Designing a minibinder for bacterial phosphoglycolate phosphatase

The binder covers a mixed surface on bacterial phosphoglycolate phosphatase: a hydrophobic patch rich in phenylalanine and leucine, and beside it a region of charged and polar side chains. The binder is a helical protein of 80 residues. All structures and outcomes here are computed rather than measured, with each effect judged by comparing predicted interfaces.

Target sequence: MQTIPSIIAVDMDGTFLTDSKTFDTERFARILPRLQAQGIHFVVASGNTHAKLQDYMRGFENQGLTYIAENGAYLADDSGQLAVHPFLDEDVPRVIEIVQGLDQIGLLVCTTEGIYLPKDRCDQIVHMIRGYFEDTGQELPETLTLEDFAAFFFPGSVMVDSIEDFEGAPIKFPLLTPPKQTQQLSVYLREALPQTVTPMVSGFGAIDLVRTGVNKATGLKDLCERLNADPAGILAFGDGENDMEMLRYAGWGVAMSNAPEVVRNAADEVIGSNEEQAVLEYLEQLLDRLEASQ

Starting binder: SKEAAKKIYDKYKDELEKTTAEEIGDFIFRAGIDVIRNPGFTPEDKYRLVSYLSDLLSENPEKSLDKTKNIFVEIMKRFM

The predicted pose of the binder on its target:
Amino acid sequence: MQTIPSIIAVDMDGTFLTDSKTFDTERFARILPRLQAQGIHFVVASGNTHAKLQDYMRGFENQGLTYIAENGAYLADDSGQLAVHPFLDEDVPRVIEIVQGLDQIGLLVCTTEGIYLPKDRCDQIVHMIRGYFEDTGQELPETLTLEDFAAFFFPGSVMVDSIEDFEGAPIKFPLLTPPKQTQQLSVYLREALPQTVTPMVSGFGAIDLVRTGVNKATGLKDLCERLNADPAGILAFGDGENDMEMLRYAGWGVAMSNAPEVVRNAADEVIGSNEEQAVLEYLEQLLDRLEASQ
Amino acid sequence: SKEAAKKIYDKYKDELEKTTAEEIGDFIFRAGIDVIRNPGFTPEDKYRLVSYLSDLLSENPEKSLDKTKNIFVEIMKRFM
């Protein structure tokens, strides 16, 4: 980066966070005030919920952080929600109808208000979780209740009578699928869903239905508009294919060494791994250079 | 929450040493259920710890047994 960035955006899992989901908090505590002194906004970006990002950033409340949550569907800061990109109203009942016609598929809804777990899909969800463990070669104790499963796999979720009984604007529909059927189901859903809804395989046995065209760059665009900032002033760090739009949108895109080759080749620069805390090392070196030239 | 996390860790630390790749998922899930059911955690710490354990389980722990065991220890120590 040849100039002072106005925005630094970091992906969390595989980038800013170690594999144990933490970072060098004492080092960042020294870095963050130095970024602020340069007029630099610090942004964390993730597929995770806003609440989970706030937890990762515990100890840094009210220090001007911005959160791009839900892969860009939700932008927030210390004051709360700044922007949201929910599904189109007409798509919601179509998604529900299509998925309810599928056998043995769990369906949840994530909204601006939380994660909703429908009781009328409970057997399907429990069946999917058991199948997930069986496919990984593991067994579950028979004494476990639905409440145990919900509390463990969907912490903070709200149980409702029906998938239609949610509050807030829907931003994601997590599907729980039999792991052997996930790829085939993804292909089917891409054909069956409205073009404004995109199925994304998000893990073994998991498909997230998201609004088409919403990604981490969407959140950066929202932020640039709010700050009247030029995207050329963005320095972004990522490791996954879901970061490629953000890396390309930024004036300077940085890939982690642990990233797949396609991601590394799309970036302007490659640095060390997430386990090495390479983002924090890079930021210290950047700040040292900026401060030395002033 | 520190005392509750220590009790759970002490209950499981010896078993963890003996846990195999075939058993590690069940192990993590059982530890998580014990956290969920323990009244000694604040709601906030309970949510946080369960979220970390749930993530650890979801990332295919049998692929790298020793790494997974180390991450479990790191997570538990964070709350003690």
């Amino acid at each position: 980066m040849q100039t002072i960035p106005s925005i630094i955006a970091v992906d969390m899992d595989g980038t800013f966070l170690t594999d144990s989901k933490t970072f060098d908090t004492e080092r960042f505590a020294r870095i963050l005030p130095r970024l602020q002194a340069q007029g630099i906004h610090f942004v964390v970006a993730s597929g995770n919920t806003h609440a989970k990002l706030q937890d990762y950033m515990r100890g840094f409340e009210n220090q001007g952080l911005t959160y791009i949550a839900e892969n860009g569907a939700y932008l927030a800061d210390d004051s709360g929600q700044l922007a949201v990109h929910p599904f189109l109203d007409e798509d919601v009942p179509r998604v529900i109808e299509i998925v309810q016609g599928l056998d043995q598929i769990g369906l949840l809804v994530c909204t601006t208000e939380g994660i909703y777990l429908p009781k009328d899909r409970c057997d399907q969800i429990v069946h999917m979780i058991r199948g997930y463990f069986e496919d990984t070669g593991q067994e579950l104790p028979e004494t476990l209740t639905l409440e145990d499963f919900a509390a463990f796999f969907f912490p903070g979720s709200v149980m409702v009578d029906s998938i239609e009984d949610f509050e807030g604007a829907p931003i994601k529909f997590p599907l729980l699928t039999p792991p052997k059927q996930t790829q085939q189901l993804s292909v089917y859903l891409r054909e069956a869903l409205p073009q404004t809804v995109t199925p994304m395989v998000s893990g073994f046995g998991a498909i997230d239905l998201v609004r088409t065209g919403v990604n981490k760059a969407t959140g950066l665009k929202d932020l640039c508009e709010r700050l009247n900032a030029d995207p050329a002033g963005i320095l972004a760090f990522g490791d996954g294919e879901n970061d490629m739009e953000m890396l390309r949108y930024a004036g300077w895109g940085v890939a982690m060494s642990n990233a797949p080759e396609v991601v590394r080749n799309a970036a302007d620069e490659v640095i060390g791994s997430n386990e090495e805390q390479a983002v924090l090392e890079y930021l210290e070196q950047l700040l040292d250079r900026l401060e030395a030239s002033q | 929450s520190k005392e509750a996390a220590k009790k759970i860790y002490d209950k499981y630390k010896d078993e963890l040493e003996k846990t195999t790749a075939e058993e590690i998922g069940d192990f993590i899930f059982r530890a998580g259920i014990d956290v969920i059911r323990n009244p000694g955690f604040t709601p906030e710490d309970k949510y946080r710890l369960v979220s970390y354990l749930s993530d650890l389980l979801s990332e295919n722990p049998e692929k790298s047994l020793d790494k997974t065991k180390n991450i479990f220890v790191e997570i538990m120590k964070r709350f003690m």

At the start, binder F29, I33 and I36 on helix 2, with V50 and L57 on helix 3, cover the hydrophobic patch around target L144, F152 and F153. Charged residues on helix 3 pair with target K21, K52, D55 and R58, while helix 4 meets the target loop carrying D19 and S20. Each trial mutates the best binder so far, called the reference, and is compared with it.

1. What does N60Y, on helix 3, do? It is predicted to weaken binding greatly. Binder N60 only grazes target Y132, and with tyrosine in its place the binder cannot be placed reliably on the target. The ring may be too large for this spot, though there are no dependable new contacts to confirm that. The starting design remains the reference.

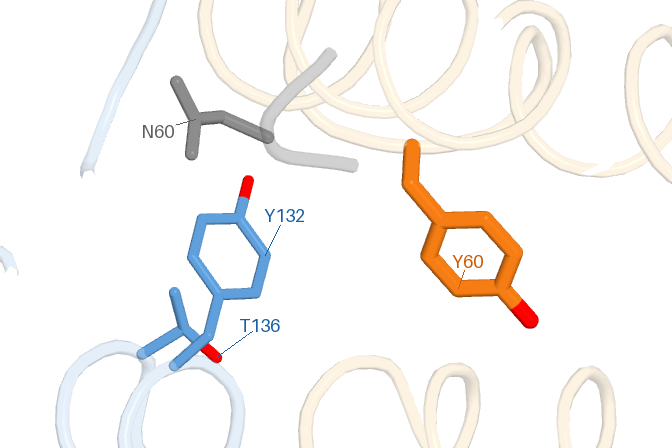
N60Y is overlaid on the earlier pose near target Y132 and T136, with the old side chain gray, the new one orange and target residues blue. Throughout, dashed lines are the polar contacts of just the one model drawn; a bond that most other predictions lack is treated as absent in the text.

2. How does I28R, on helix 2, fare? The calculation strongly disfavors it. Isoleucine makes only marginal contact with target F152, and arginine merely brushes F152 and Q138. Binder P61 gains packing on target Q138, but binder E44 and E59 lose their salt bridges to target R58 and K21, and binder I71 leaves target D19. A charge beside the hydrophobic patch may disturb how the whole binder sits, and I28 stays.

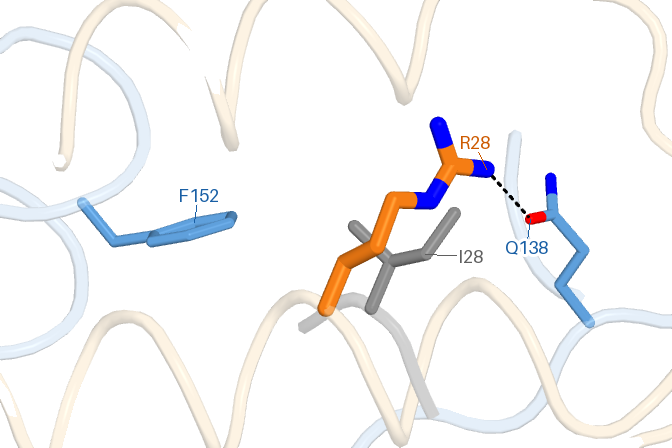
I28R is shown with target Q138 and F152.

3. What follows from R48Y, on helix 3? Affinity is expected to fall sharply. Binder R48 lies against target D55 and R58 and forms a salt bridge with D55, whereas the variant has no dependable pose. Tyrosine removes a positive charge close to R58, but the arginine's contacts are probably worth more than that relief. The mutation is dropped.

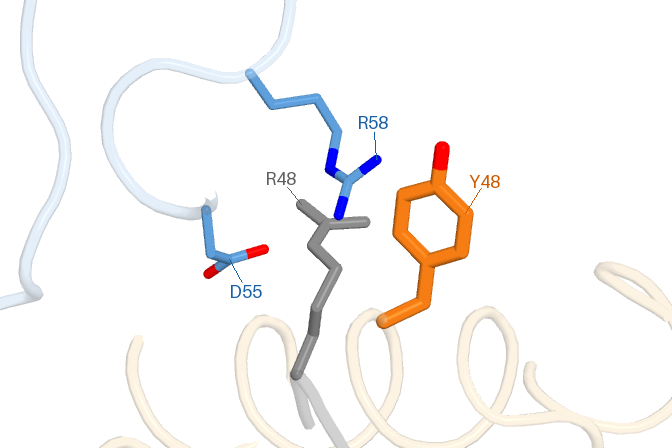
R48Y is overlaid on the earlier pose beside target D55 and R58.

4. What is the effect of I24K, on helix 2? This mutation is predicted to weaken binding severely. Binder I24 scarcely reaches target Q138, yet with lysine the arrangement of the complex becomes uncertain. The contacts do not explain this; perhaps isoleucine supports the binder's own fold. The reference is unchanged.

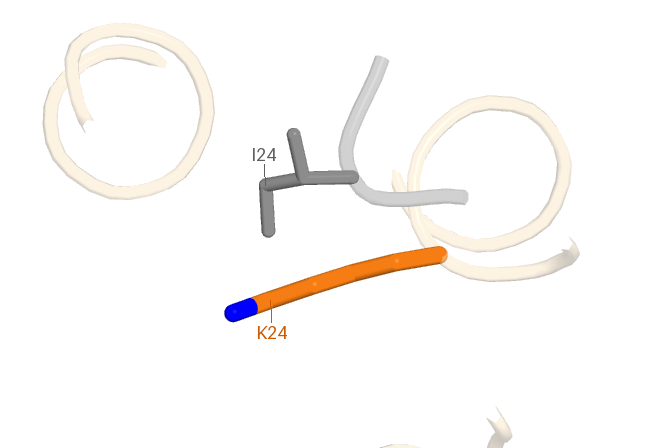
I24K is overlaid on the earlier pose, with no target residue near enough to draw.

5. How does R37Q, on helix 2, compare with the reference? It is favored by the calculation. The arginine's salt bridge to target D148 gives way to a light touch from glutamine. Elsewhere, binder K67 gains a salt bridge to target E275, while binder Y52 loses its hydrogen bond to target D55 and its packing on Y56. This mixed exchange offers no clear cause, but it shows that a modelled salt bridge can be dispensable. R37Q is carried forward.

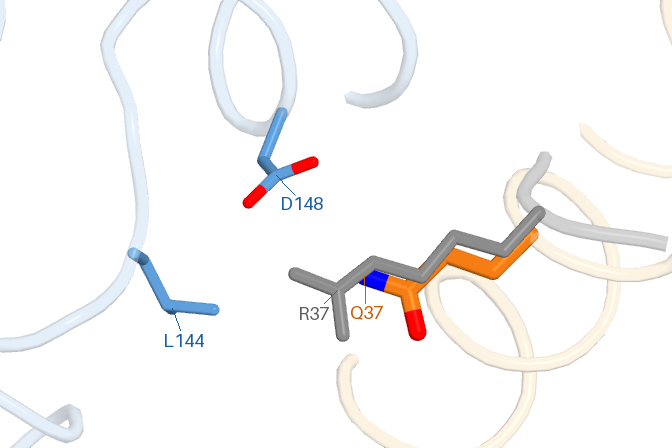
R37Q is shown with target L144 and D148.

6. What happens with I36F, on helix 2? It is expected to reduce affinity greatly. Isoleucine rests against target A151 and F152, whereas phenylalanine only skims these residues and P155. The binder shifts, its D26 losing packing on target Q138 and its F29 on target F133 and L140. The larger ring apparently fits poorly and displaces the helix, so I36 is retained.

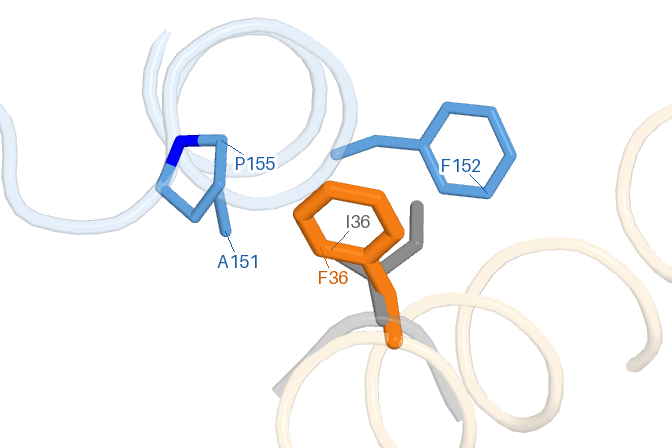
I36F is shown with target A151, F152 and P155, the old binder overlaid on the new pose.

7. What does K67F, on helix 4, bring? Predicted binding is much weaker. Phenylalanine still lies against target D19 but cannot form the lysine's salt bridges to D19 and E275. Helix 2 gains contacts with target I129, Q138 and P141, but binder R48 loses its packing on target D55 and R58, and binder E74 its hydrogen bond to target S20. A positive charge seems to suit this acidic site, and K67 stays.

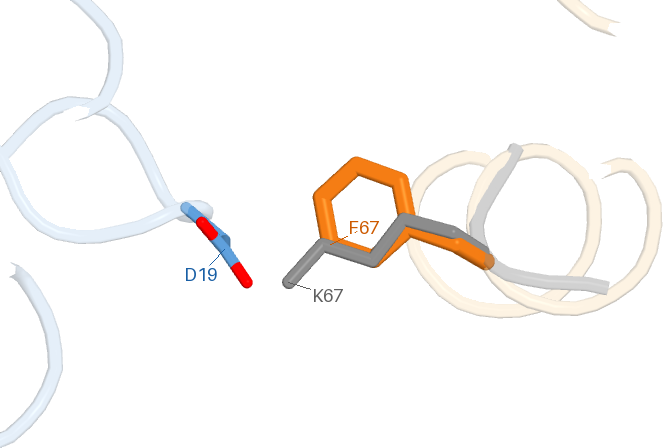
K67F is shown with target D19, the old binder overlaid on the new pose.

8. How is R48K, on helix 3, judged? It is heavily disfavored by the calculation. In place of the arginine's contacts with target D55 and R58, no reliable binding arrangement emerges. Lysine keeps the charge, so this result and that of R48Y suggest a need for arginine's reach or its flat guanidinium group. R48 is kept.

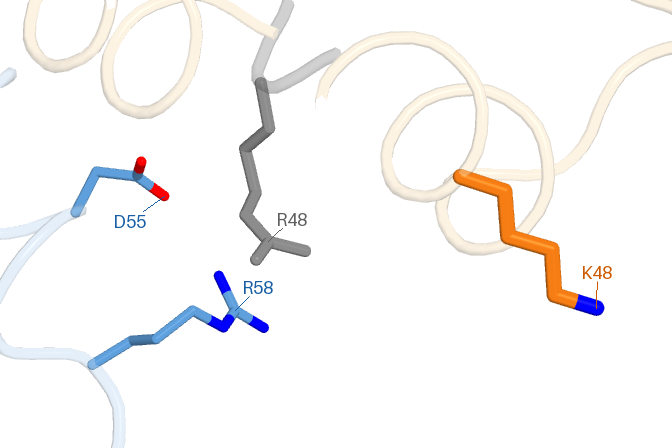
R48K is overlaid on the earlier pose beside target D55 and R58.

9. What comes of D26P, on helix 2? It is predicted to strengthen binding. In the reference, aspartate packs only against target Q138; proline keeps that contact and adds F133 and T136. Its nonpolar ring plausibly suits the edge of the hydrophobic patch better than a carboxylate, and proline is often tolerated near the start of a helix. D26P joins R37Q in the reference.

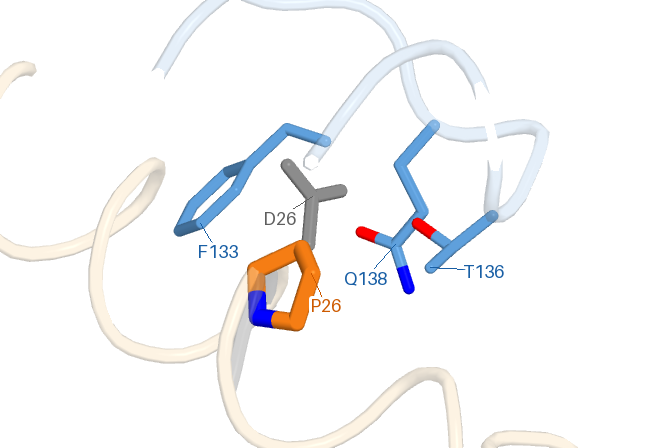
D26P is shown with target F133, T136 and Q138, the old binder overlaid on the new pose.

10. What does G32Q/R48P, spanning helices 2 and 3, do? The pair is expected to reduce affinity substantially. Glutamine presses against target F152, which glycine hardly reached, while proline gives up the arginine's contact with target R58. New contacts form with target Y132 and K52, but binder F29, I33 and S54 lose packing on target L144, D148 and F152, respectively. Proline may distort helix 3, or glutamine may crowd the patch; this trial cannot separate the two. Neither is kept.

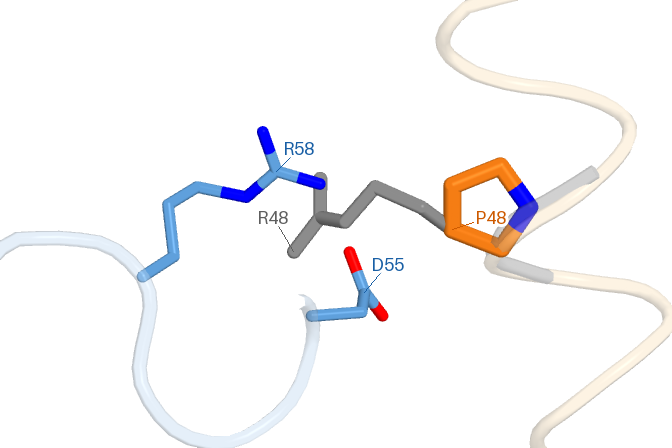
R48P is shown with target D55 and R58.

11. What difference does F29Y, on helix 2, make? The calculation disfavors it by a wide margin. Binder F29 nestles among target F133, L140, L144, F152 and F153, and the tyrosine variant yields no trustworthy pose. The likely reason is the cost of burying a hydroxyl among nonpolar side chains. F29 remains.

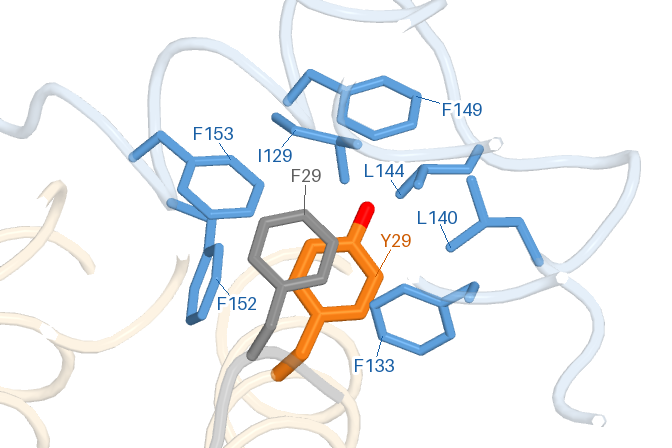
F29Y is shown with target I129, F133, L140, L144, F149, F152 and F153.

12. How does F27Y, on helix 2, fare? Predicted binding is essentially unchanged. Neither side chain makes lasting contact with the target, which probably explains why a hydroxyl is tolerated here but not at binder position 29. The reference keeps F27.

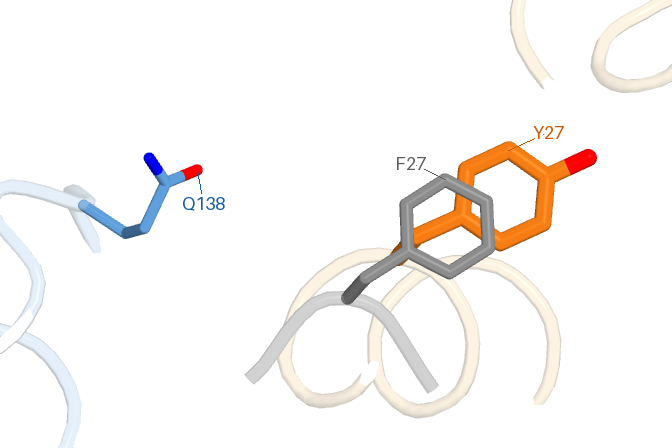
F27Y is shown with target Q138.

13. What is the effect of L57F/S58Y, on helix 3? Together these mutations are expected to enhance affinity. Binder F57 keeps the leucine's contacts with target F152 and F153 and adds F204. Where serine had no consistent contact, binder Y58 lies against target F153, L176 and A206 and hydrogen-bonds to the F153 backbone, while its own backbone bonds to that of F204. The packing of binder S54 moves from target F152 to P155. The rings appear to extend the hydrophobic interface, though neither can be credited alone. Both enter the reference.

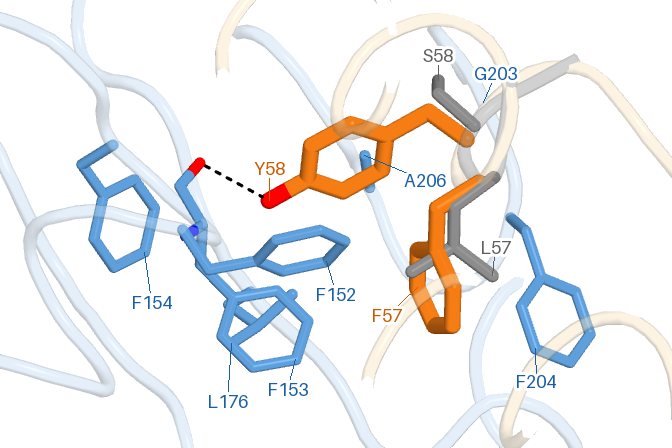
L57F/S58Y is shown with target F152, F153, F154, L176, G203, F204 and A206.

14. What happens with G32V, on helix 2? It is predicted to weaken binding markedly. Valine sits against target F152, which glycine only grazes, but the pose shifts and binder S54 loses its packing on target P155. The helix may need glycine to approach closely, an idea consistent with the G32Q/R48P result. G32 stays.

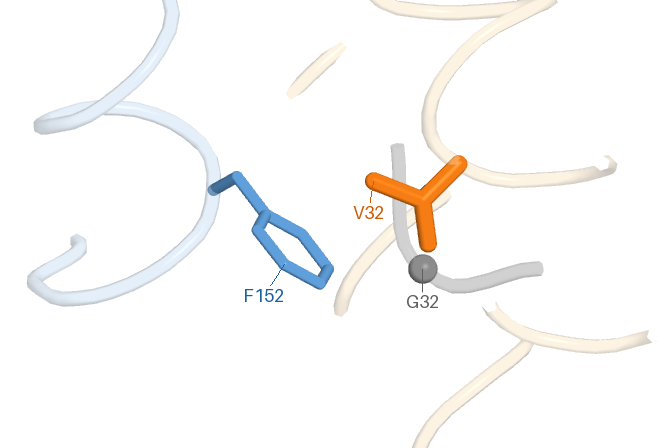
G32V is shown with target F152.

The best design overall is D26P/R37Q/L57F/S58Y. The calculation strongly favors it over the start, and its interface is predicted with confidence.

Final binder: SKEAAKKIYDKYKDELEKTTAEEIGPFIFRAGIDVIQNPGFTPEDKYRLVSYLSDLFYENPEKSLDKTKNIFVEIMKRFM

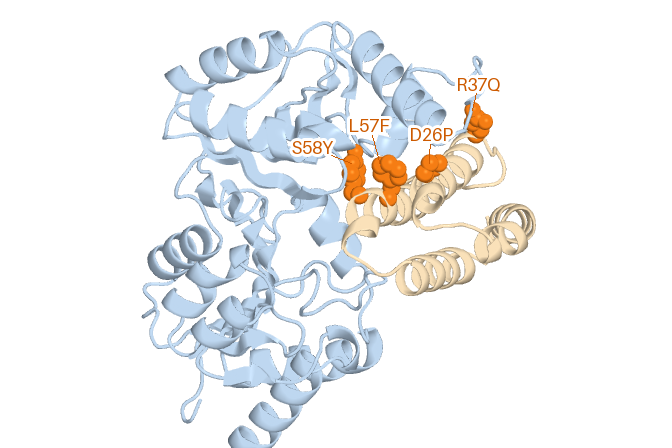
The final complex has the target in pale blue and the binder in pale orange, with side chains that differ from the start as orange spheres.

For this target, the predictions favor a closely fitted nonpolar surface around its F152 and F153. On the binder, that means phenylalanine at 29, aliphatic side chains at 33, 36 and 50, proline at 26, and the aromatic pair F57 and Y58 reaching toward target L176, F204 and A206. In the polar region, they favor arginine at binder position 48 beside target D55, and lysine at 67 near target D19 and E275. Glutamine is preferred to arginine at 37, where it hydrogen-bonds to target D148 in the final model. Binder E74 and R78 hydrogen-bond to target S20, although these positions, like 33 and 50, are untested.

The predictions argue against a hydroxyl on the ring at binder position 29, added bulk at 32, 36 or 60, positive charge in place of I24 or I28, and replacing R48 or K67. They favor larger side chains where these reach more of the target while leaving the hydrophobic core of the interface in place.